# Nanobody variants against a Thioclava CopG family regulator

The target was a CopG family transcriptional regulator from Thioclava, and the sequence used may represent just one domain of it.

Target sequence: MSVTVTHKRDSVLMRRILEIGEDQIPAQIIAMRREKTLSKLMAEINASVLSDSTEERARAQAALDRLGFL

Starting nanobody (VHH): QVQLVESGGGLVQAGGSLRLSCAASGRTSNIYTMGWFRQAPGKEREFVAAIALYDGSTYYADSVKGRFTISRDNAKNTVYLQMNSLKPEDTAVYYCAAVELRRNGGGRLELDNYWGQGTQVTVSS

Predicted structure:
Amino acid sequence: MSVTVTHKRDSVLMRRILEIGEDQIPAQIIAMRREKTLSKLMAEINASVLSDSTEERARAQAALDRLGFL
Amino acid sequence: QVQLVESGGGLVQAGGSLRLSCAASGRTSNIYTMGWFRQAPGKEREFVAAIALYDGSTYYADSVKGRFTISRDNAKNTVYLQMNSLKPEDTAVYYCAAVELRRNGGGRLELDNYWGQGTQVTVSS
Repeated sequence: MSVTVTHKRDSVLMRRILEIGEDQIPAQIIAMRREKTLSKLMAEINASVLSDSTEERARAQAALDRLGFL
Repeated sequence: QVQLVESGGGLVQAGGSLRLSCAASGRTSNIYTMGWFRQAPGKEREFVAAIALYDGSTYYADSVKGRFTISRDNAKNTVYLQMNSLKPEDTAVYYCAAVELRRNGGGRLELDNYWGQGTQVTVSS
């Protein structure tokens, strides 16, 4: 899978994951798989974990945490 | 705890190719993503390419898509950047980066970044 990384501002998909309650995360993941947007979310997160911006890295870290990585 | 060693930089004519290597050593089992950034004089460091080690997914900046390919050698914890059709604007110091992802004893997710020393790529016109 290859995804273009062009932009380090607000991500709608990332905000969605960060703004809902933790009890809603499993349902949101199912919805994103159905919408075929989960891979786009992961691409945005993966680009942000390598960002020079401390703020972008923190958002990506928070998103990974909420998604249950590890 | 992760060390990154880059190699493969140099001087090349426009249209030419180079292959960069980055070998990871130390505690590599928790590396989530490896990738490349570059910085030209007087410019901010910019993302070039990344590979997620858990599934092999790759990501590229628009400026290099179709010309650069990131890949990994599973046996050696090494990633490569194959750079084809090089242009003078690709001239930069190229840095390898790795992201380690771990949960600490309190269950909190921790993300640590590691950087290589950088390798110079110069593309002459």

The site comprised the target's N-terminal strand, a helical surface between Met42 and Asp65, and adjoining loops, including the tail ending at Leu70. Residues are numbered sequentially along each chain, not by an antibody scheme. All structures and effects on binding described here came from computation, not experiment.

Each variant carried one swap and was compared with the template, the best design up to that point. The starting nanobody could not be placed on the target with confidence.

## CDR3 and CDR1

R102G removed a CDR3 side chain that had no reliable contacts to examine. The variant scored below the template, and its placement stayed uncertain, leaving no structural explanation.

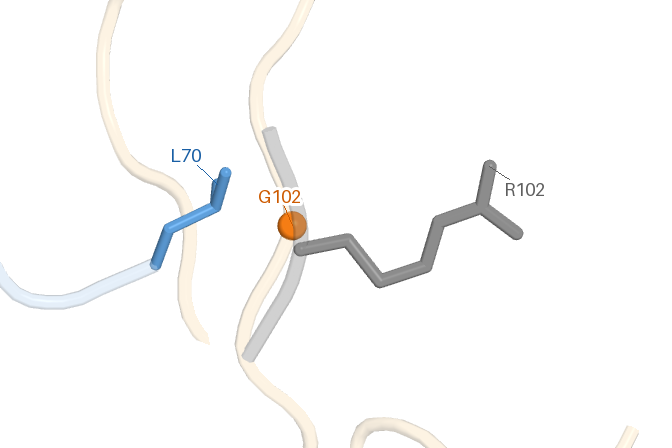
R102G near target Leu70, with the old side chain in gray, the new one in orange and the target in blue. Here and below, any dashes link polar atoms that lie close in one sampled model; some don't hold up in repeat predictions, and the text doesn't count them.

R103P replaced the neighboring arginine, whose partners were equally unknown. Computed binding went down, and again no dependable pose emerged.

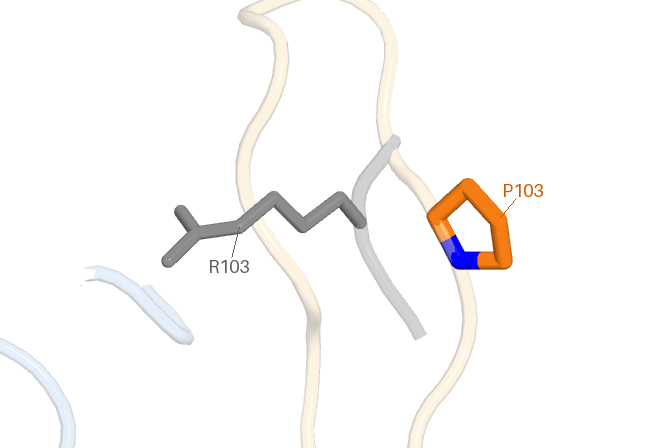
R103P, with the old binder laid onto the new pose and no target residue close enough to draw.

T33Y put a large aromatic side chain in CDR1, where the threonine had no established contacts. This variant was expected to be a weaker binder. Its pose also remained unresolved, so it revealed little about the position.

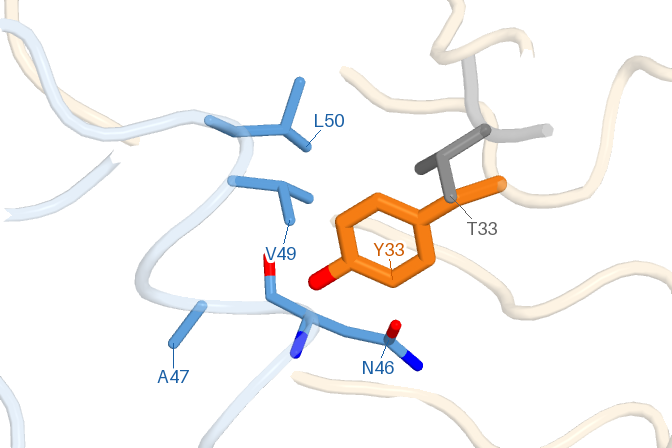
T33Y with target Asn46, Ala47, Val49 and Leu50.

N113R exchanged a CDR3 asparagine, also without known partners, for a long, positive side chain. The swap was predicted to stabilize the complex and became part of the template. A confident pose appeared, in which Arg113 formed a salt bridge with target Asp52, hydrogen bonded to the backbone of target Leu50 and Ser51, and rested against Leu50 and Arg57. These anchors probably outweighed repulsion from the target's Arg57.

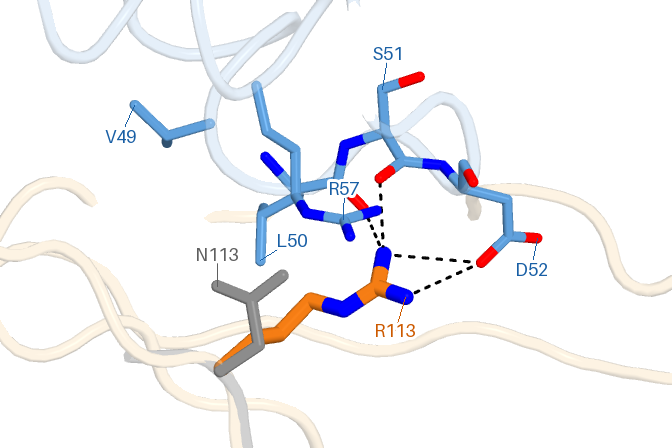
N113R with target Val49, Leu50, Ser51, Asp52 and Arg57.

## CDR3 at the target's tail and the Asp52 loop

R103Y replaced an arginine that now made a salt bridge with target Asp65, hydrogen bonded to the backbone of target Phe69 and Leu70, and lay against Leu70. The variant scored below the template. Its pose became uncertain, plausibly because tyrosine offered neither the charge nor the same array of hydrogen-bond donors.

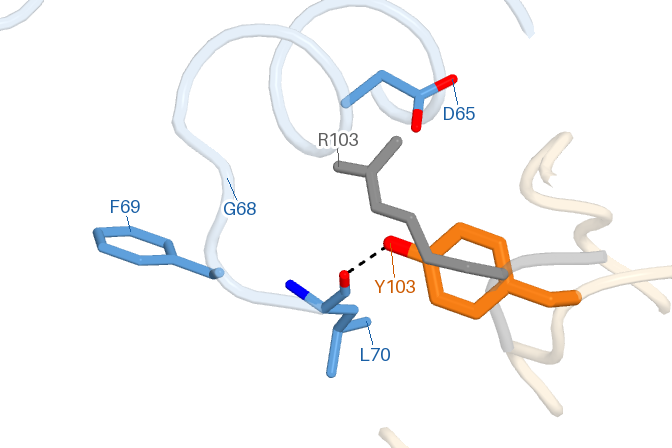
R103Y with target Asp65, Gly68, Phe69 and Leu70.

R103P was then tried on this template, removing the same links to the target's Asp65 and tail. Computed binding fell. Pro103 only grazed target Leu70, and a new backbone hydrogen bond from binder Leu109 to target Asp65 apparently could not compensate.

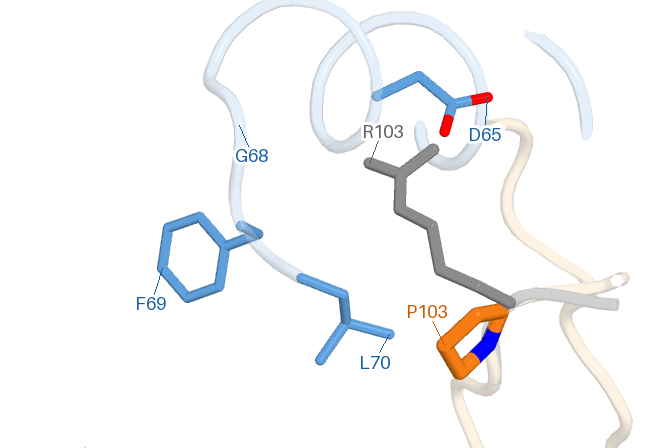
R103P with target Asp65, Gly68, Phe69 and Leu70.

R113Q substituted a neutral amide for the arginine paired with target Asp52. A weaker binder was predicted. Gln113 kept the hydrogen bonds to the target's Leu50 and Ser51 backbone and added one to Arg57, but lost the salt bridge and the packing on Leu50. The charge pair therefore seemed worth more than relief from the nearby like charge.

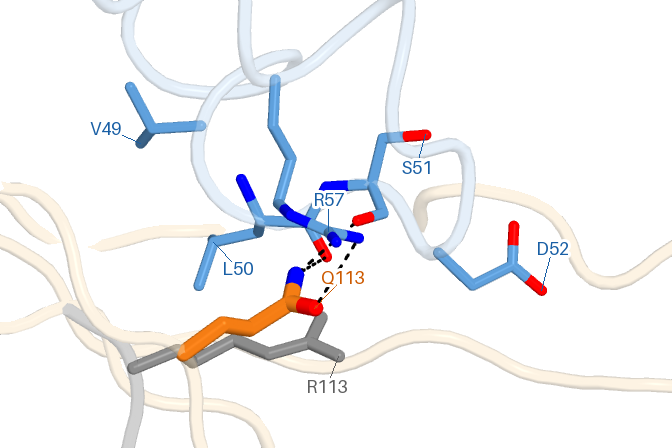
R113Q with target Val49, Leu50, Ser51, Asp52 and Arg57.

## The helical face around Asn46, Val49 and Leu64

Y32N shortened a CDR1 residue that hydrogen bonded to target Asn46 and packed against it, Val49, Leu64 and Phe69. Computed binding dropped sharply. No reliable pose remained, suggesting that a small amide could not cover the hydrophobic surface spanned by the ring.

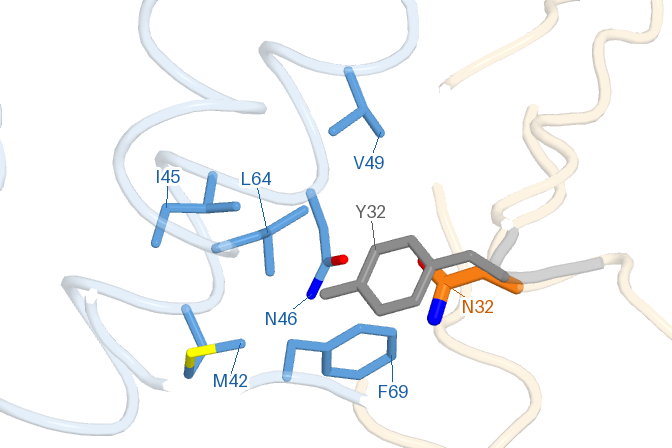
Y32N with target Met42, Ile45, Asn46, Val49, Leu64 and Phe69.

T33H introduced a polar ring where threonine touched target Leu50. It was predicted to destabilize the complex. His33 reached target Asn46 and Val49 as well as Leu50, while binder Tyr32 lost contact with Val49. Burying polar nitrogens without hydrogen-bond partners may have cost more than the wider contact returned.

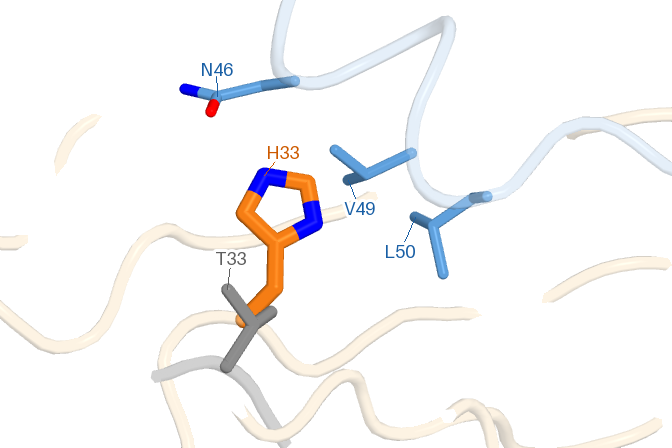
T33H with target Asn46, Val49 and Leu50.

V99L enlarged a CDR3 side chain nestled against target Val49 and Leu50. The variant scored far below the template and could no longer be placed confidently. Since both side chains are hydrophobic, the likely problem was leucine's length or shape.

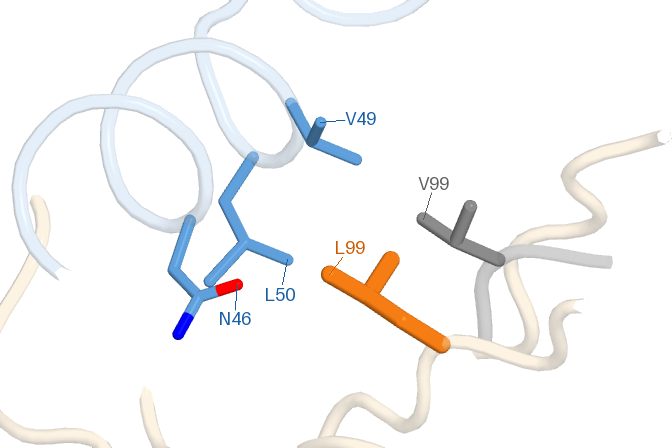
V99L with target Asn46, Val49 and Leu50.

T33K placed a lysine at the threonine's contact with target Leu50. This was expected to be a much weaker binder. The pose lost its definition, consistent with the cost of pressing a charge onto a nonpolar patch.

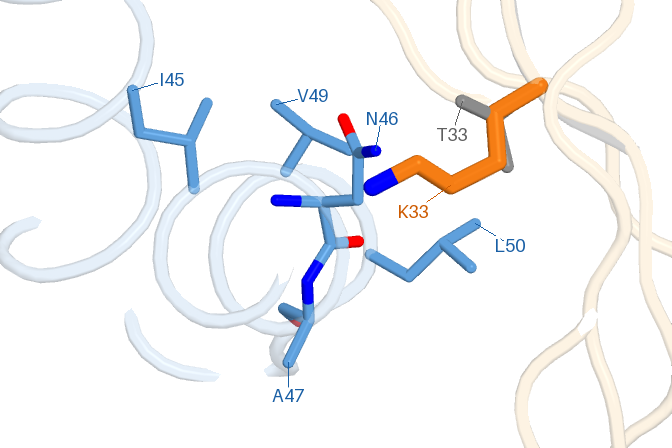
T33K laid onto the earlier design's pose, with target Ile45, Asn46, Ala47, Val49 and Leu50.

L109V trimmed a CDR3 leucine that packed against target Leu64, Asp65 and Leu70 and made a backbone hydrogen bond to target Gln61. Computed binding was essentially unchanged, and the template kept leucine. Val109 lost Leu70, and its backbone bonded to Asp65 instead. Binder Arg108 gained a salt bridge with target Asp65 and binder Leu111 a backbone hydrogen bond to target Gln61, which may have offset the loss.

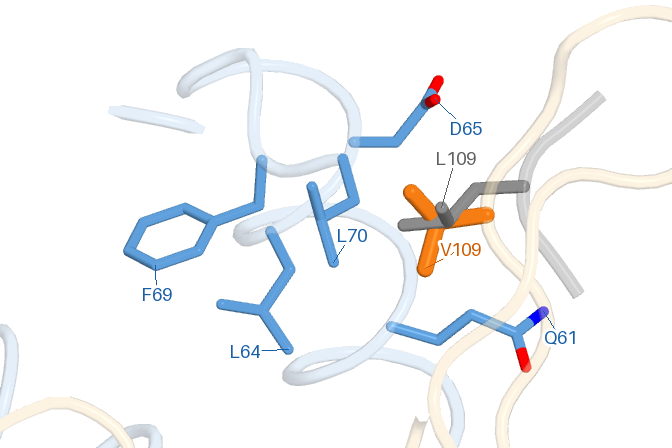
L109V with target Gln61, Leu64, Asp65, Phe69 and Leu70.

T33F set a nonpolar ring where threonine met target Leu50. The variant scored far above the template and replaced it. Phe33 covered target Asn46, Val49 and Leu50. Around it, binder Phe47 and Ala50 took up contact with target Leu50 as binder Phe37 and Val99 gave it up, and binder Tyr59 traded target Ala43 for Val5.

Histidine had reached the same target residues, so the advantage probably lay in phenylalanine's hydrophobicity and the accompanying repacking. Tyrosine's earlier decline might reflect its hydroxyl, but that variant lacked Arg113 and a reliable pose, making the comparison inconclusive.

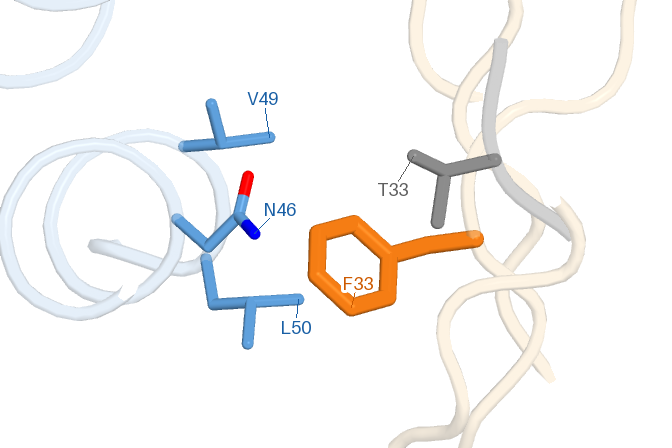
T33F with target Asn46, Val49 and Leu50.

## CDR2 and the contacts around Asn46 and Gln61

Y59T removed a CDR2 ring that packed against target Val3, Val5, Asn46 and Leu50 and hydrogen bonded to Asn46. The swap was predicted to destabilize the complex. The pose shifted, leaving Thr59 just brushing target Ala47, while binder Tyr32 left target Asn46 and Val49 and met Leu70. Tyr59 appeared to hold the nanobody in register by bridging the target's strand and helix.

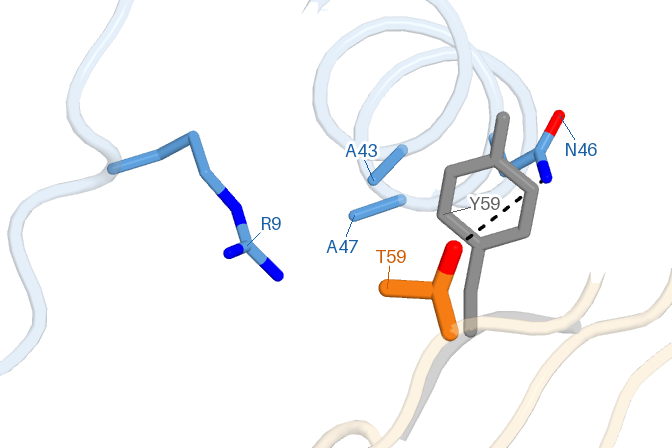
Y59T, with the old binder laid onto the new pose, beside target Arg9, Ala43, Asn46 and Ala47.

Y54I replaced another CDR2 tyrosine, whose contact was a hydrogen bond to target Asn46. The variant scored about level with the template and was not adopted. Ile54 found no lasting partner and binder Tyr32 lost target Val49, but binder Thr58 gained a hydrogen bond to target Ser2. The bond from Tyr54 thus looked dispensable.

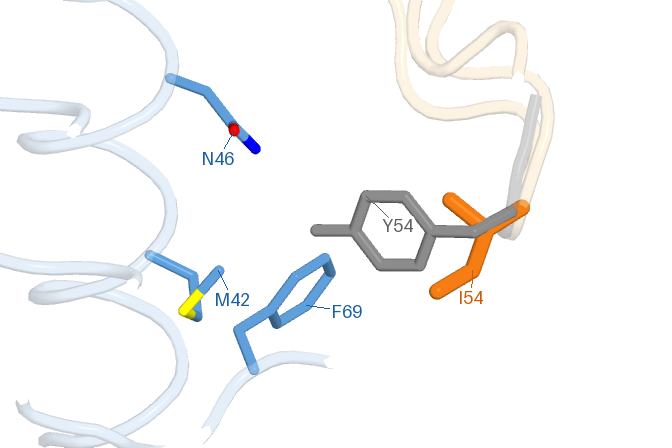
Y54I with target Met42, Asn46 and Phe69.

L111E put a negative charge in place of a CDR3 leucine resting on target Val49 and Gln61. Computed binding went down. Glu111 made only glancing contact with those residues and target Arg57, forming no salt bridge. Binder Arg113 gained a hydrogen bond to the backbone of target Val49, but binder Tyr32 and Val99 both lost their packing there, and binder Arg45 lost its salt bridge with target Asp52. Leucine probably helped keep this hydrophobic cluster together.

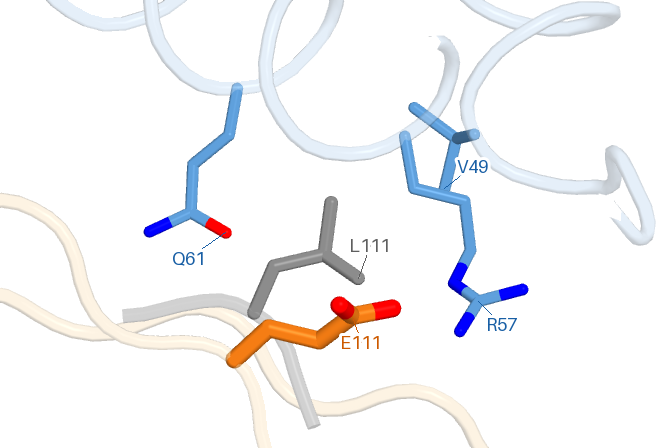
L111E with target Val49, Arg57 and Gln61.

Y32P substituted proline for the CDR1 tyrosine that bonded to target Asn46 and lay across the hydrophobic surface beside it. The variant was expected to be a far weaker binder. As with asparagine, no trustworthy pose survived. Loss of the aromatic side chain could explain both results, though proline may also have distorted the loop.

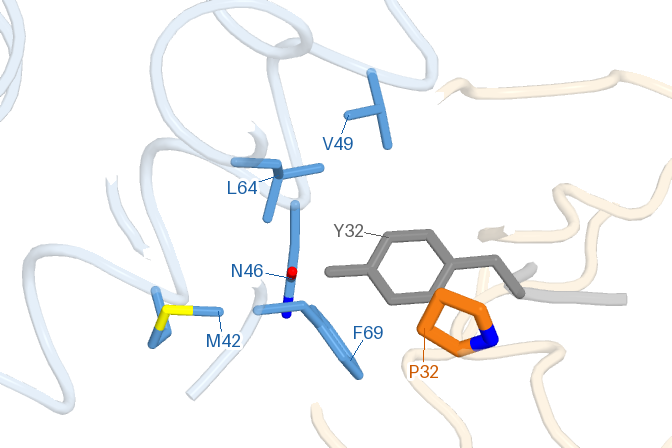
Y32P with target Met42, Asn46, Val49, Leu64 and Phe69.

A52N added an amide at a CDR2 position where alanine had no persistent target contact. Computed binding went up, and the swap was kept. Binder Asn52 itself only skimmed target Asn46. Binder Tyr54 exchanged its hydrogen bond to that residue for packing on target Leu70, and binder Thr58 gained a hydrogen bond to target Ser2. The benefit may have come indirectly through the loop, as the new side chain's own contact hardly explained it.

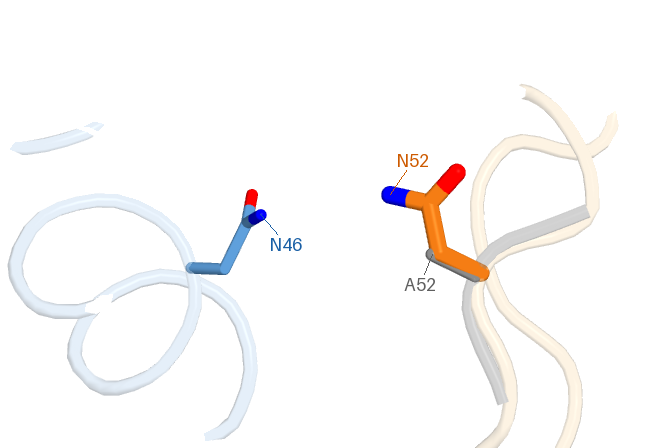
A52N with target Asn46.

## The assembled interface

The best design combined T33F, A52N and N113R. It scored far above the starting nanobody and had a confidently predicted interface.

Final sequence: QVQLVESGGGLVQAGGSLRLSCAASGRTSNIYFMGWFRQAPGKEREFVAAINLYDGSTYYADSVKGRFTISRDNAKNTVYLQMNSLKPEDTAVYYCAAVELRRNGGGRLELDRYWGQGTQVTVSS

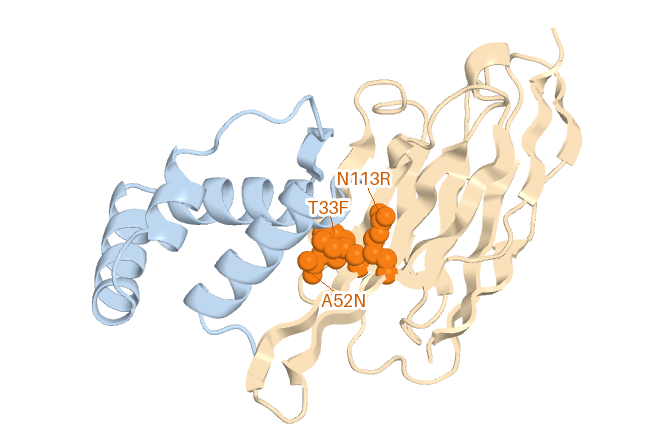
The final complex, with the target in pale blue, the binder in pale orange and the side chains that differ from the start as orange spheres.

The predictions favored fitted hydrophobic cover over target Val49 and Leu50, supplied by binder Phe33, with Val99 and Leu111 adjoining it on Val49. On either side, they favored tyrosines at binder positions 32 and 59, combining ring packing with hydrogen bonds to target Asn46. Binder Thr58 and Tyr60 also paired backbone to backbone with the target's N-terminal segment, an arrangement worth preserving although no swap tested it directly.

At the edges, the models preferred positive charges opposite the target's aspartates: binder Arg103 for Asp65 and the tail backbone, and binder Arg113, alongside framework Arg45, for Asp52. In CDR2 they preferred asparagine to alanine at position 52, while position 54 tolerated isoleucine and CDR3 position 109 tolerated valine.

The predictions argued against neutralizing Arg103 or Arg113, shrinking Tyr32 or Tyr59, enlarging Val99 to leucine, and placing polar or charged side chains at binder positions 33 and 111, where they would face the target's hydrophobic patch.